# Shaping a minibinder against the pyocin activator PrtN

PrtN is a regulatory protein from the Pseudomonadaceae that activates production of the antibacterial proteins called pyocins. The site considered here combines a small nonpolar patch on a helix with neighbouring loops and several arginines.

Target sequence: MNEQSPIQRLTDELEHDLTGRYGVMLGSNALWRELGFRSPAAFRVALSRGMIDVPFFTLPNRRGRFALAKDIAGWIACQRHAVQSSEPDGSRNQPMPSNDS

Starting binder, a helical design of 94 residues: SNGGPFTDRDRREMIRVIRRIIRESERDLREEEEPPVRRVAQDNIRLLRRILRKFERGEIRLTRDELDRLVDLANDLGFWDSVADILQYLRGQQ

Predicted structure:
Amino acid sequence: MNEQSPIQRLTDELEHDLTGRYGVMLGSNALWRELGFRSPAAFRVALSRGMIDVPFFTLPNRRGRFALAKDIAGWIACQRHAVQSSEPDGSRNQPMPSNDS
Amino acid sequence: SNGGPFTDRDRREMIRVIRRIIRESERDLREEEEPPVRRVAQDNIRLLRRILRKFERGEIRLTRDELDRLVDLANDLGFWDSVADILQYLRGQQ
């Protein structure tokens, strides 16, 4: 059985898009903007509080933090899914494209 | 990066970028209610104003700490691509 979950399908789509724009990893302003932060100060405080469940890393000859497009995509997909699951309307069913209300 | 020294044009570009970063940080600070985020933004503004004053006086020598933090801020704030050659030159001058 090879059916992907909706979260994994969205993750794969987001990773493809992110990789096309940035390559396999993100840094600089793209990093915290694609994680949804309004400012670098907000990003740094969230980091210090452990609020971002994305593995960050540094590189020896580069400044700042980096994250893989795959990890960012997975985190975003999880956040979006949580919002969809909490919506009261439930107006759309993912597997049935022919009769969306 | 072009193999030339730091020019008056490079200095003016750094001044413009730093002033823009300060204005954006001040706008963000005005809307920010979380004290820890406010403190980080305030510290960044203080650093940038100190560096700005040096460049406005025509000084291009920064301390190692000033340069490292300016590089990090430029990277964090998305100005790295605009000023990378200038910052790399300044790093070599240490």

On the target, P40, A41, A42 and V45 form the nonpolar patch. N29, W32, R44 and R49 also lie in helices, while S28, R38, S39, R63 and G64 lie in loops. The binder faces this surface mainly with its second and third helices.

All structures and binding effects described here are computed rather than measured, so they may be mistaken. Each step makes one mutation in the template, meaning the best design so far, and is compared with it.

## The polar rim

Step 1 makes G78->S in the binder loop after helix 3, and the variant ranks about the same as the template. Glycine only grazes target S28 and N29, whereas serine forms a hydrogen bond to S28. An exposed hydrogen bond often just replaces one made with water, which may explain the lack of gain. The template keeps G78.

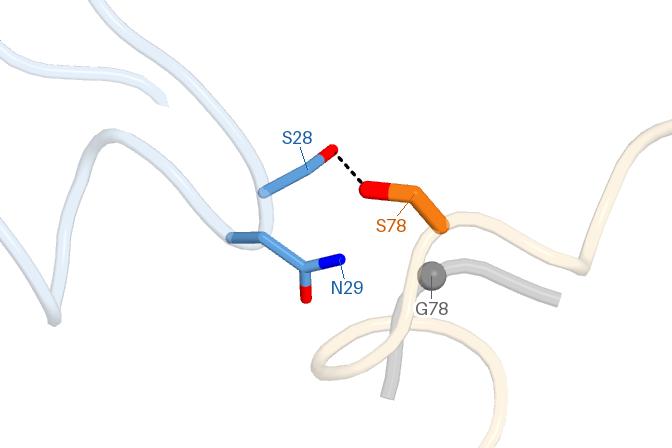
G78->S near target S28 and N29, with the old binder laid onto the new pose, the old side chain gray, the new one orange and target residues blue. Only one of the repeated predictions is pictured each time, with dashes for its possible hydrogen bonds; a bond that most other predictions lack is treated as absent in the text.

In step 2, E31->S in helix 1 leaves predicted affinity essentially unchanged. The glutamate forms a salt bridge with target R38, and the shorter serine has no lasting contact with the target. This charge pair therefore seems to contribute little, and the mutation is not carried forward.

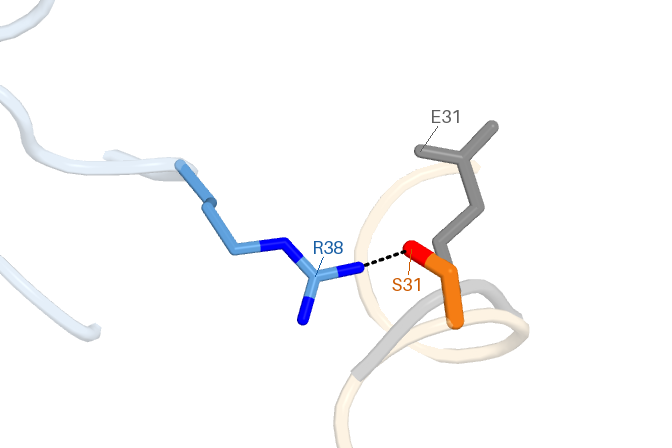
E31->S beside target R38, with the old binder laid onto the new pose.

## Helix 3 and the target's arginines

Step 3, D76->R in helix 3, ranks worse. The aspartate makes a salt bridge with target R44 and a backbone hydrogen bond with target W32. With arginine in its place, the binder cannot be positioned reliably. Putting a long positive side chain next to R44 plausibly turns attraction into repulsion. D76 stays.

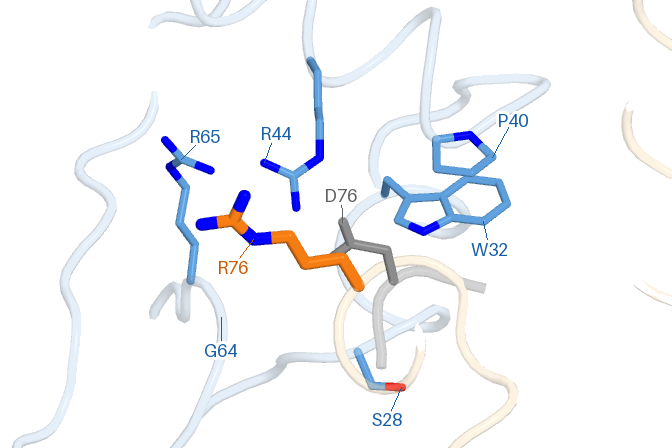
D76->R laid onto the earlier design's pose, among target residues including W32, P40 and R44.

With V71->E, also in helix 3, the step 4 variant is predicted to bind far more tightly. Valine rests against target R63 but cannot answer its charge. Glutamate preserves the packing and adds a salt bridge, a combination that suits arginine's long aliphatic stem and charged tip and probably accounts for the gain.

Elsewhere, binder N75 now lies against target R63, and the backbones of binder D76 and target N29 form a hydrogen bond. The salt bridge from binder E31 to target R38 disappears, consistent with its small role in step 2. The E71 variant becomes the template.

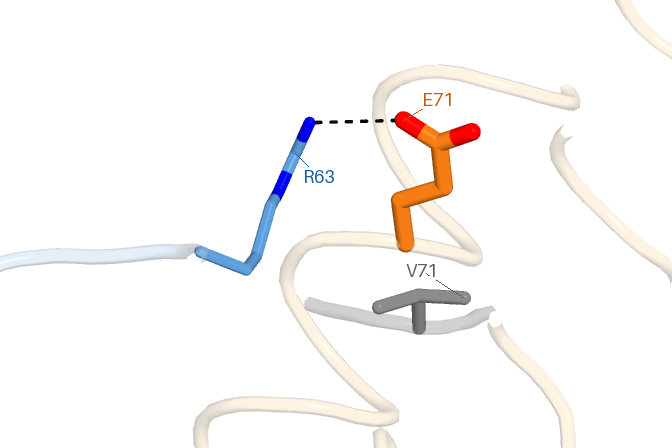
V71->E next to target R63.

## The end of helix 1 and its loop

Step 5 introduces E33->M in the loop between helices 1 and 2, and predicted affinity is far lower. The glutamate has no persistent partner on the target, yet the methionine variant lacks a dependable binding pose. The contacts do not explain this. An effect on loop shape, or on long-range attraction to the positive site, is possible. The template retains E33.

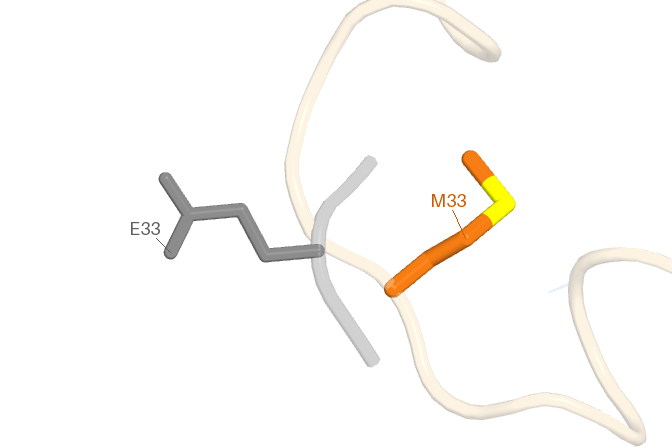
E33->M, with no target residue close enough to be drawn.

Next door, E32->Y in step 6 ranks far worse. The glutamate only brushes target S39, and with tyrosine the placement of the binder becomes uncertain. So slight a contact hardly accounts for the loss. As in step 5, a loop acid gives way to a more hydrophobic residue, suggesting that charge or polarity matters here. E32 is kept.

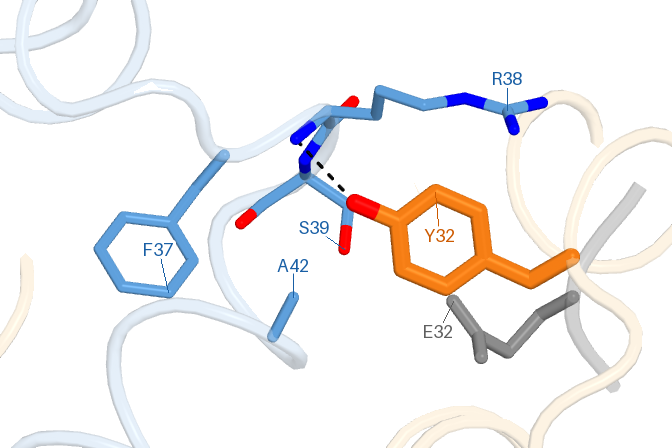
E32->Y near target F37, R38, S39 and A42.

Step 7 tries D28->L in helix 1, with no appreciable change in rank. Both side chains sit against target S39, and the variant also brings binder N75 against target S28. Packing on S39 apparently does not require a charge, so acids in this region are not all equally important. The template is unchanged.

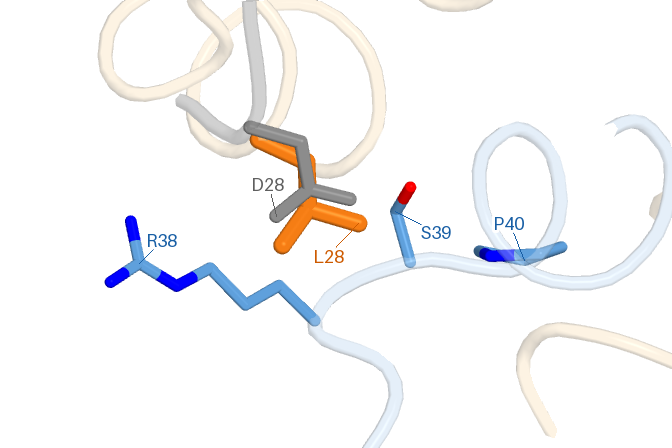
D28->L alongside target R38, S39 and P40.

## Along helix 3 and the following loop

In step 8, the loop mutation G78->Y is predicted to bind more weakly. Glycine lies lightly beside target S28 and N29, while tyrosine reaches target P40, and binder D76 loses its own packing on that proline. Since serine is tolerated here, the likely problem is bulk: the ring may gain its contact by displacing a more useful one. G78 remains.

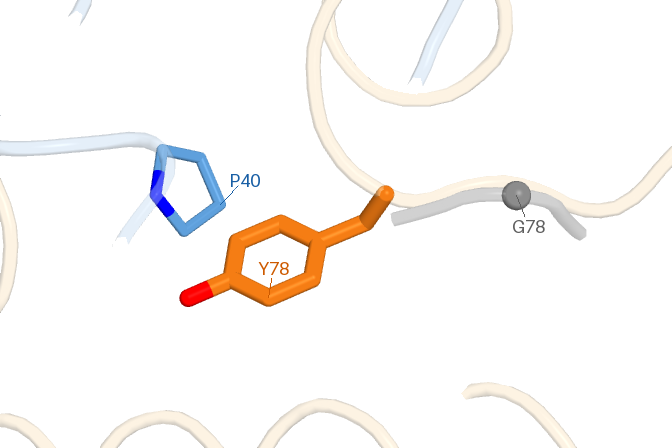
G78->Y at target P40, with the old binder laid onto the new pose.

Step 9 makes D72->N in helix 3 and ranks far worse. Aspartate lies against target R44 and forms a salt bridge with target R63, whereas asparagine maintains no contact. The effect spreads: binder E71 stops packing against R63, and binder D76 loses its hydrogen bonds with target N29 and W32.

New contacts, from binder N75 to target G64 and from binder D76 to target R65, do not compensate. Because asparagine is almost the same size as aspartate, the comparison points to negative charge as what position 72 needs. The aspartate is retained.

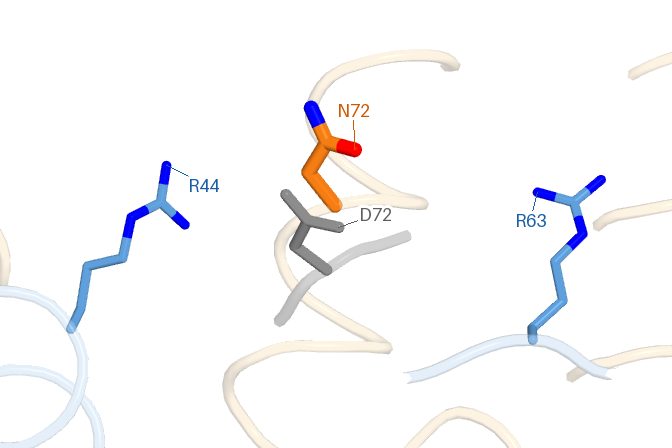
D72->N with target R44 and R63.

For D76->Y in step 10, predicted affinity is much lower. The template's aspartate hydrogen-bonds with target N29 and W32, rests on P40 and pairs with R44. Tyrosine trades these interactions for packing against target F43, R44 and L47.

The surroundings rearrange too. Binder D72 switches its salt bridge from target R63 to R44, binder N75 leaves R63 for a hydrogen bond to the backbone of target G64, and binder V40 meets target V45. The added packing seems a poor substitute for the original polar network, and the mutation is dropped.

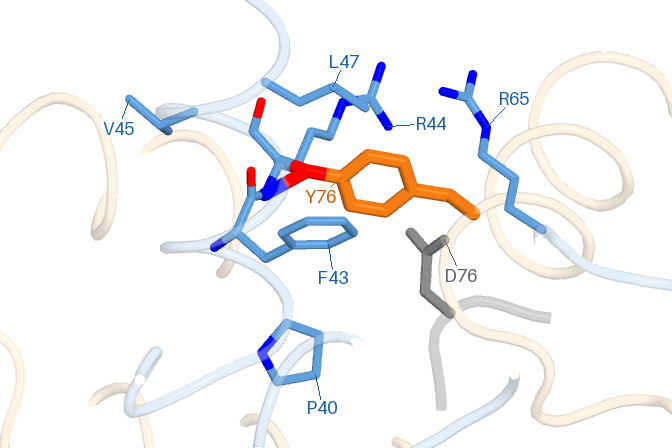
D76->Y among target residues including F43, R44 and L47, with the old binder laid onto the new pose.

Step 11, D76->G, ranks far below the template. Glycine has no side chain to pair with target R44 or cover P40, and no trustworthy pose emerges. Its flexibility may also loosen the helix. With arginine, tyrosine and glycine all losing here, the simplest inference is that the site favors aspartate's short, negative side chain. D76 stays in place.

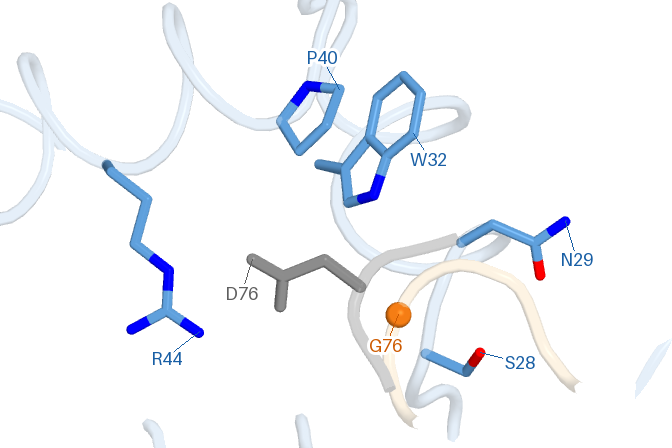
D76->G laid onto the earlier design's pose, with target S28, N29, W32, P40 and R44.

Earlier in helix 3, step 12 makes D68->A, and predicted affinity holds steady. The aspartate has only a glancing contact with target R63, and alanine has no stable one. Unlike the acids at binder positions 71, 72 and 76, this one appears too peripheral to matter much. The template keeps D68.

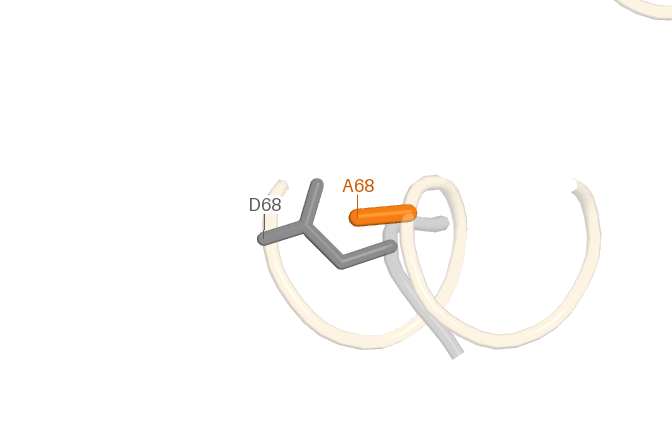
D68->A, with no target residue near enough to appear.

## Around the nonpolar patch

Step 13 places P35->Q at the start of helix 2 and ranks level with the template. Neither residue engages the target consistently. Proline can help define where a helix begins, but its rigidity seems unnecessary here. The mutation is not adopted.

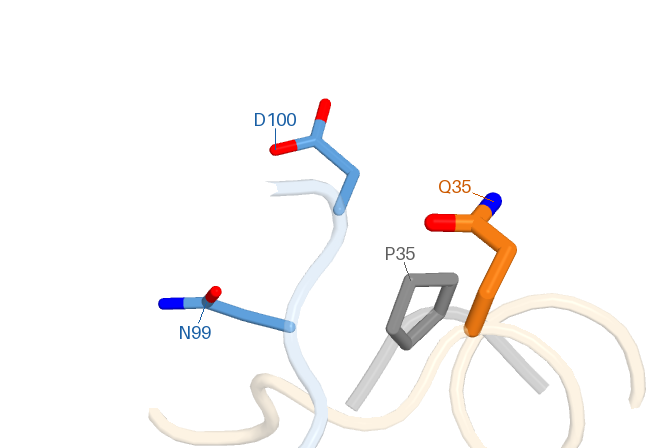
P35->Q with target N99 and D100.

In step 14, V37->N in helix 2 lowers predicted affinity. Valine nestles against target A41, A42 and V45, while asparagine keeps only the contact with A42. These target side chains offer no hydrogen-bond partners to an amide, so a branched hydrocarbon is probably the better match. V37 is retained.

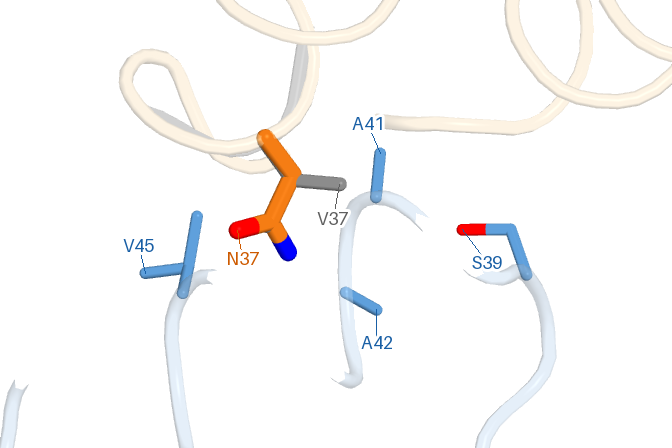
V37->N facing target S39, A41, A42 and V45.

Step 15 changes the preceding residue, P36->F, and the variant is predicted to bind more weakly. Proline skims target V45 and R49. Phenylalanine makes fuller contact with V45, and binder V40 packs there too, so the contacts alone do not explain the loss. Proline may help set the start of helix 2, or the ring may be awkward to accommodate. P36 stays.

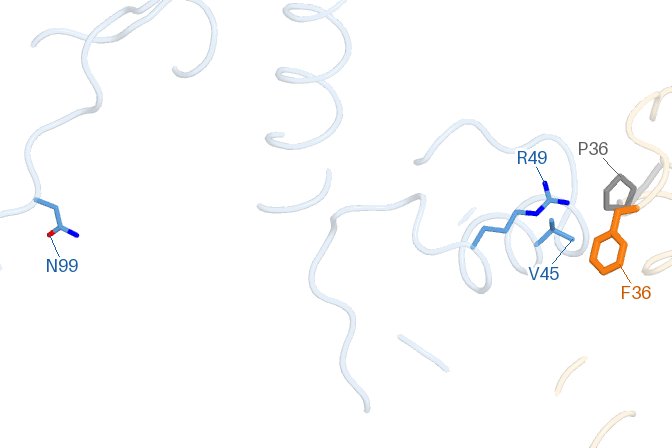
P36->F near target V45, R49 and N99.

Step 16 makes L77->Y at the end of helix 3, and it ranks better. Both residues lie against target P40. Aromatic faces often stack favorably on proline rings, which could explain the gain, although the contact partner is unchanged. The backbone hydrogen bond between binder D76 and target N29 is lost, suggesting that it is dispensable. Y77 joins E71 in the template.

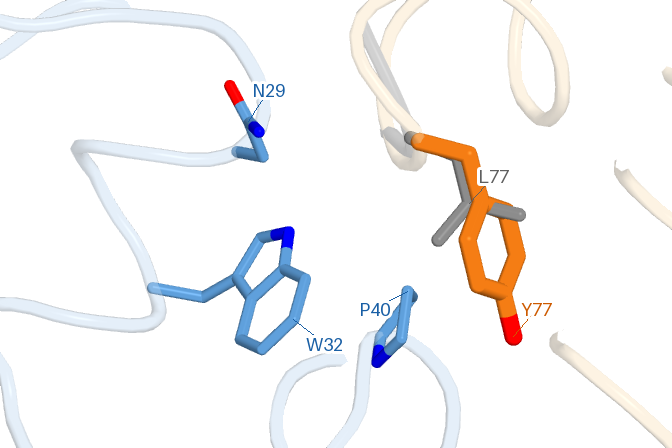
L77->Y with target N29, W32 and P40.

## The middle of helix 2

With Q42->R in step 17, predicted affinity is about the same. Neither glutamine nor arginine holds a contact with the target. The added positive charge is presumably tolerated because it stays clear of the target's arginines. The template keeps Q42.

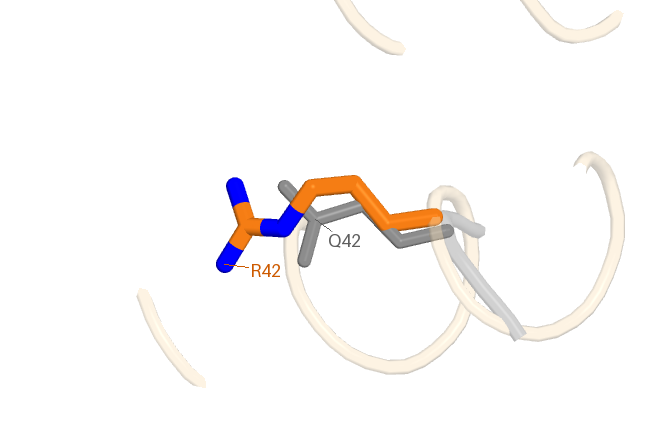
Q42->R, with no target residue within drawing distance.

Step 18 makes A41->T in the binder and leaves the ranking essentially where it is. Alanine and threonine each make only marginal contact with the target's own A41. The slightly larger, more polar side chain seems neither to fill useful space nor to obstruct, and it is not carried forward.

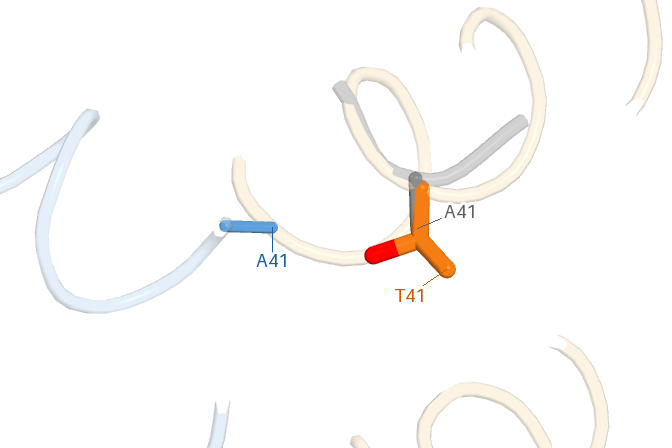
Binder A41->T opposite target A41.

## The whole interface

The best design overall is the starting binder with V71->E + L77->Y. It ranks far better than the start, and its interface is predicted with confidence.

Final sequence: SNGGPFTDRDRREMIRVIRRIIRESERDLREEEEPPVRRVAQDNIRLLRRILRKFERGEIRLTRDELDRLEDLANDYGFWDSVADILQYLRGQQ

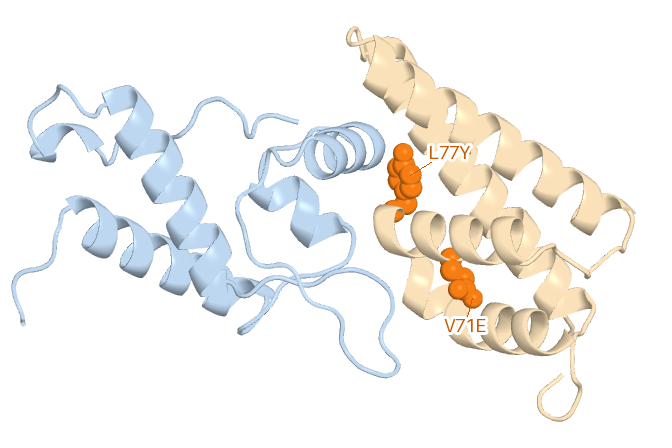
The final complex, with the target pale blue, the binder pale orange and the side chains changed by V71->E + L77->Y shown as orange spheres.

The predictions favor an acidic face on binder helix 3, matched to the target's arginines. Binder E71 and D72 both pair with target R63, with binder N75 and W80 packed against the same residue. Binder D76 pairs with target R44 while contacting W32 and P40. Placement seems to count for more than total charge, since the acids at binder positions 28, 31 and 68 can each be replaced with little effect.

At the nonpolar patch, the predictions favor tyrosine over leucine at binder position 77, against target P40, and a compact hydrophobic residue such as valine at binder position 37, against target A41, A42 and V45. Binder V40 shares that surface, although no mutation tests it. Binder positions 35, 41 and 42 tolerate the substitutions tried.

The changes to avoid in the binder, by these predictions, are removing the negative charge at 72 or 76, putting a polar amide at 37, adding bulky rings at 36 or 78, and exchanging the loop glutamates at 32 and 33 for more hydrophobic residues. Extra packing is not expected to help when it disturbs the charge pairs with target R44 and R63.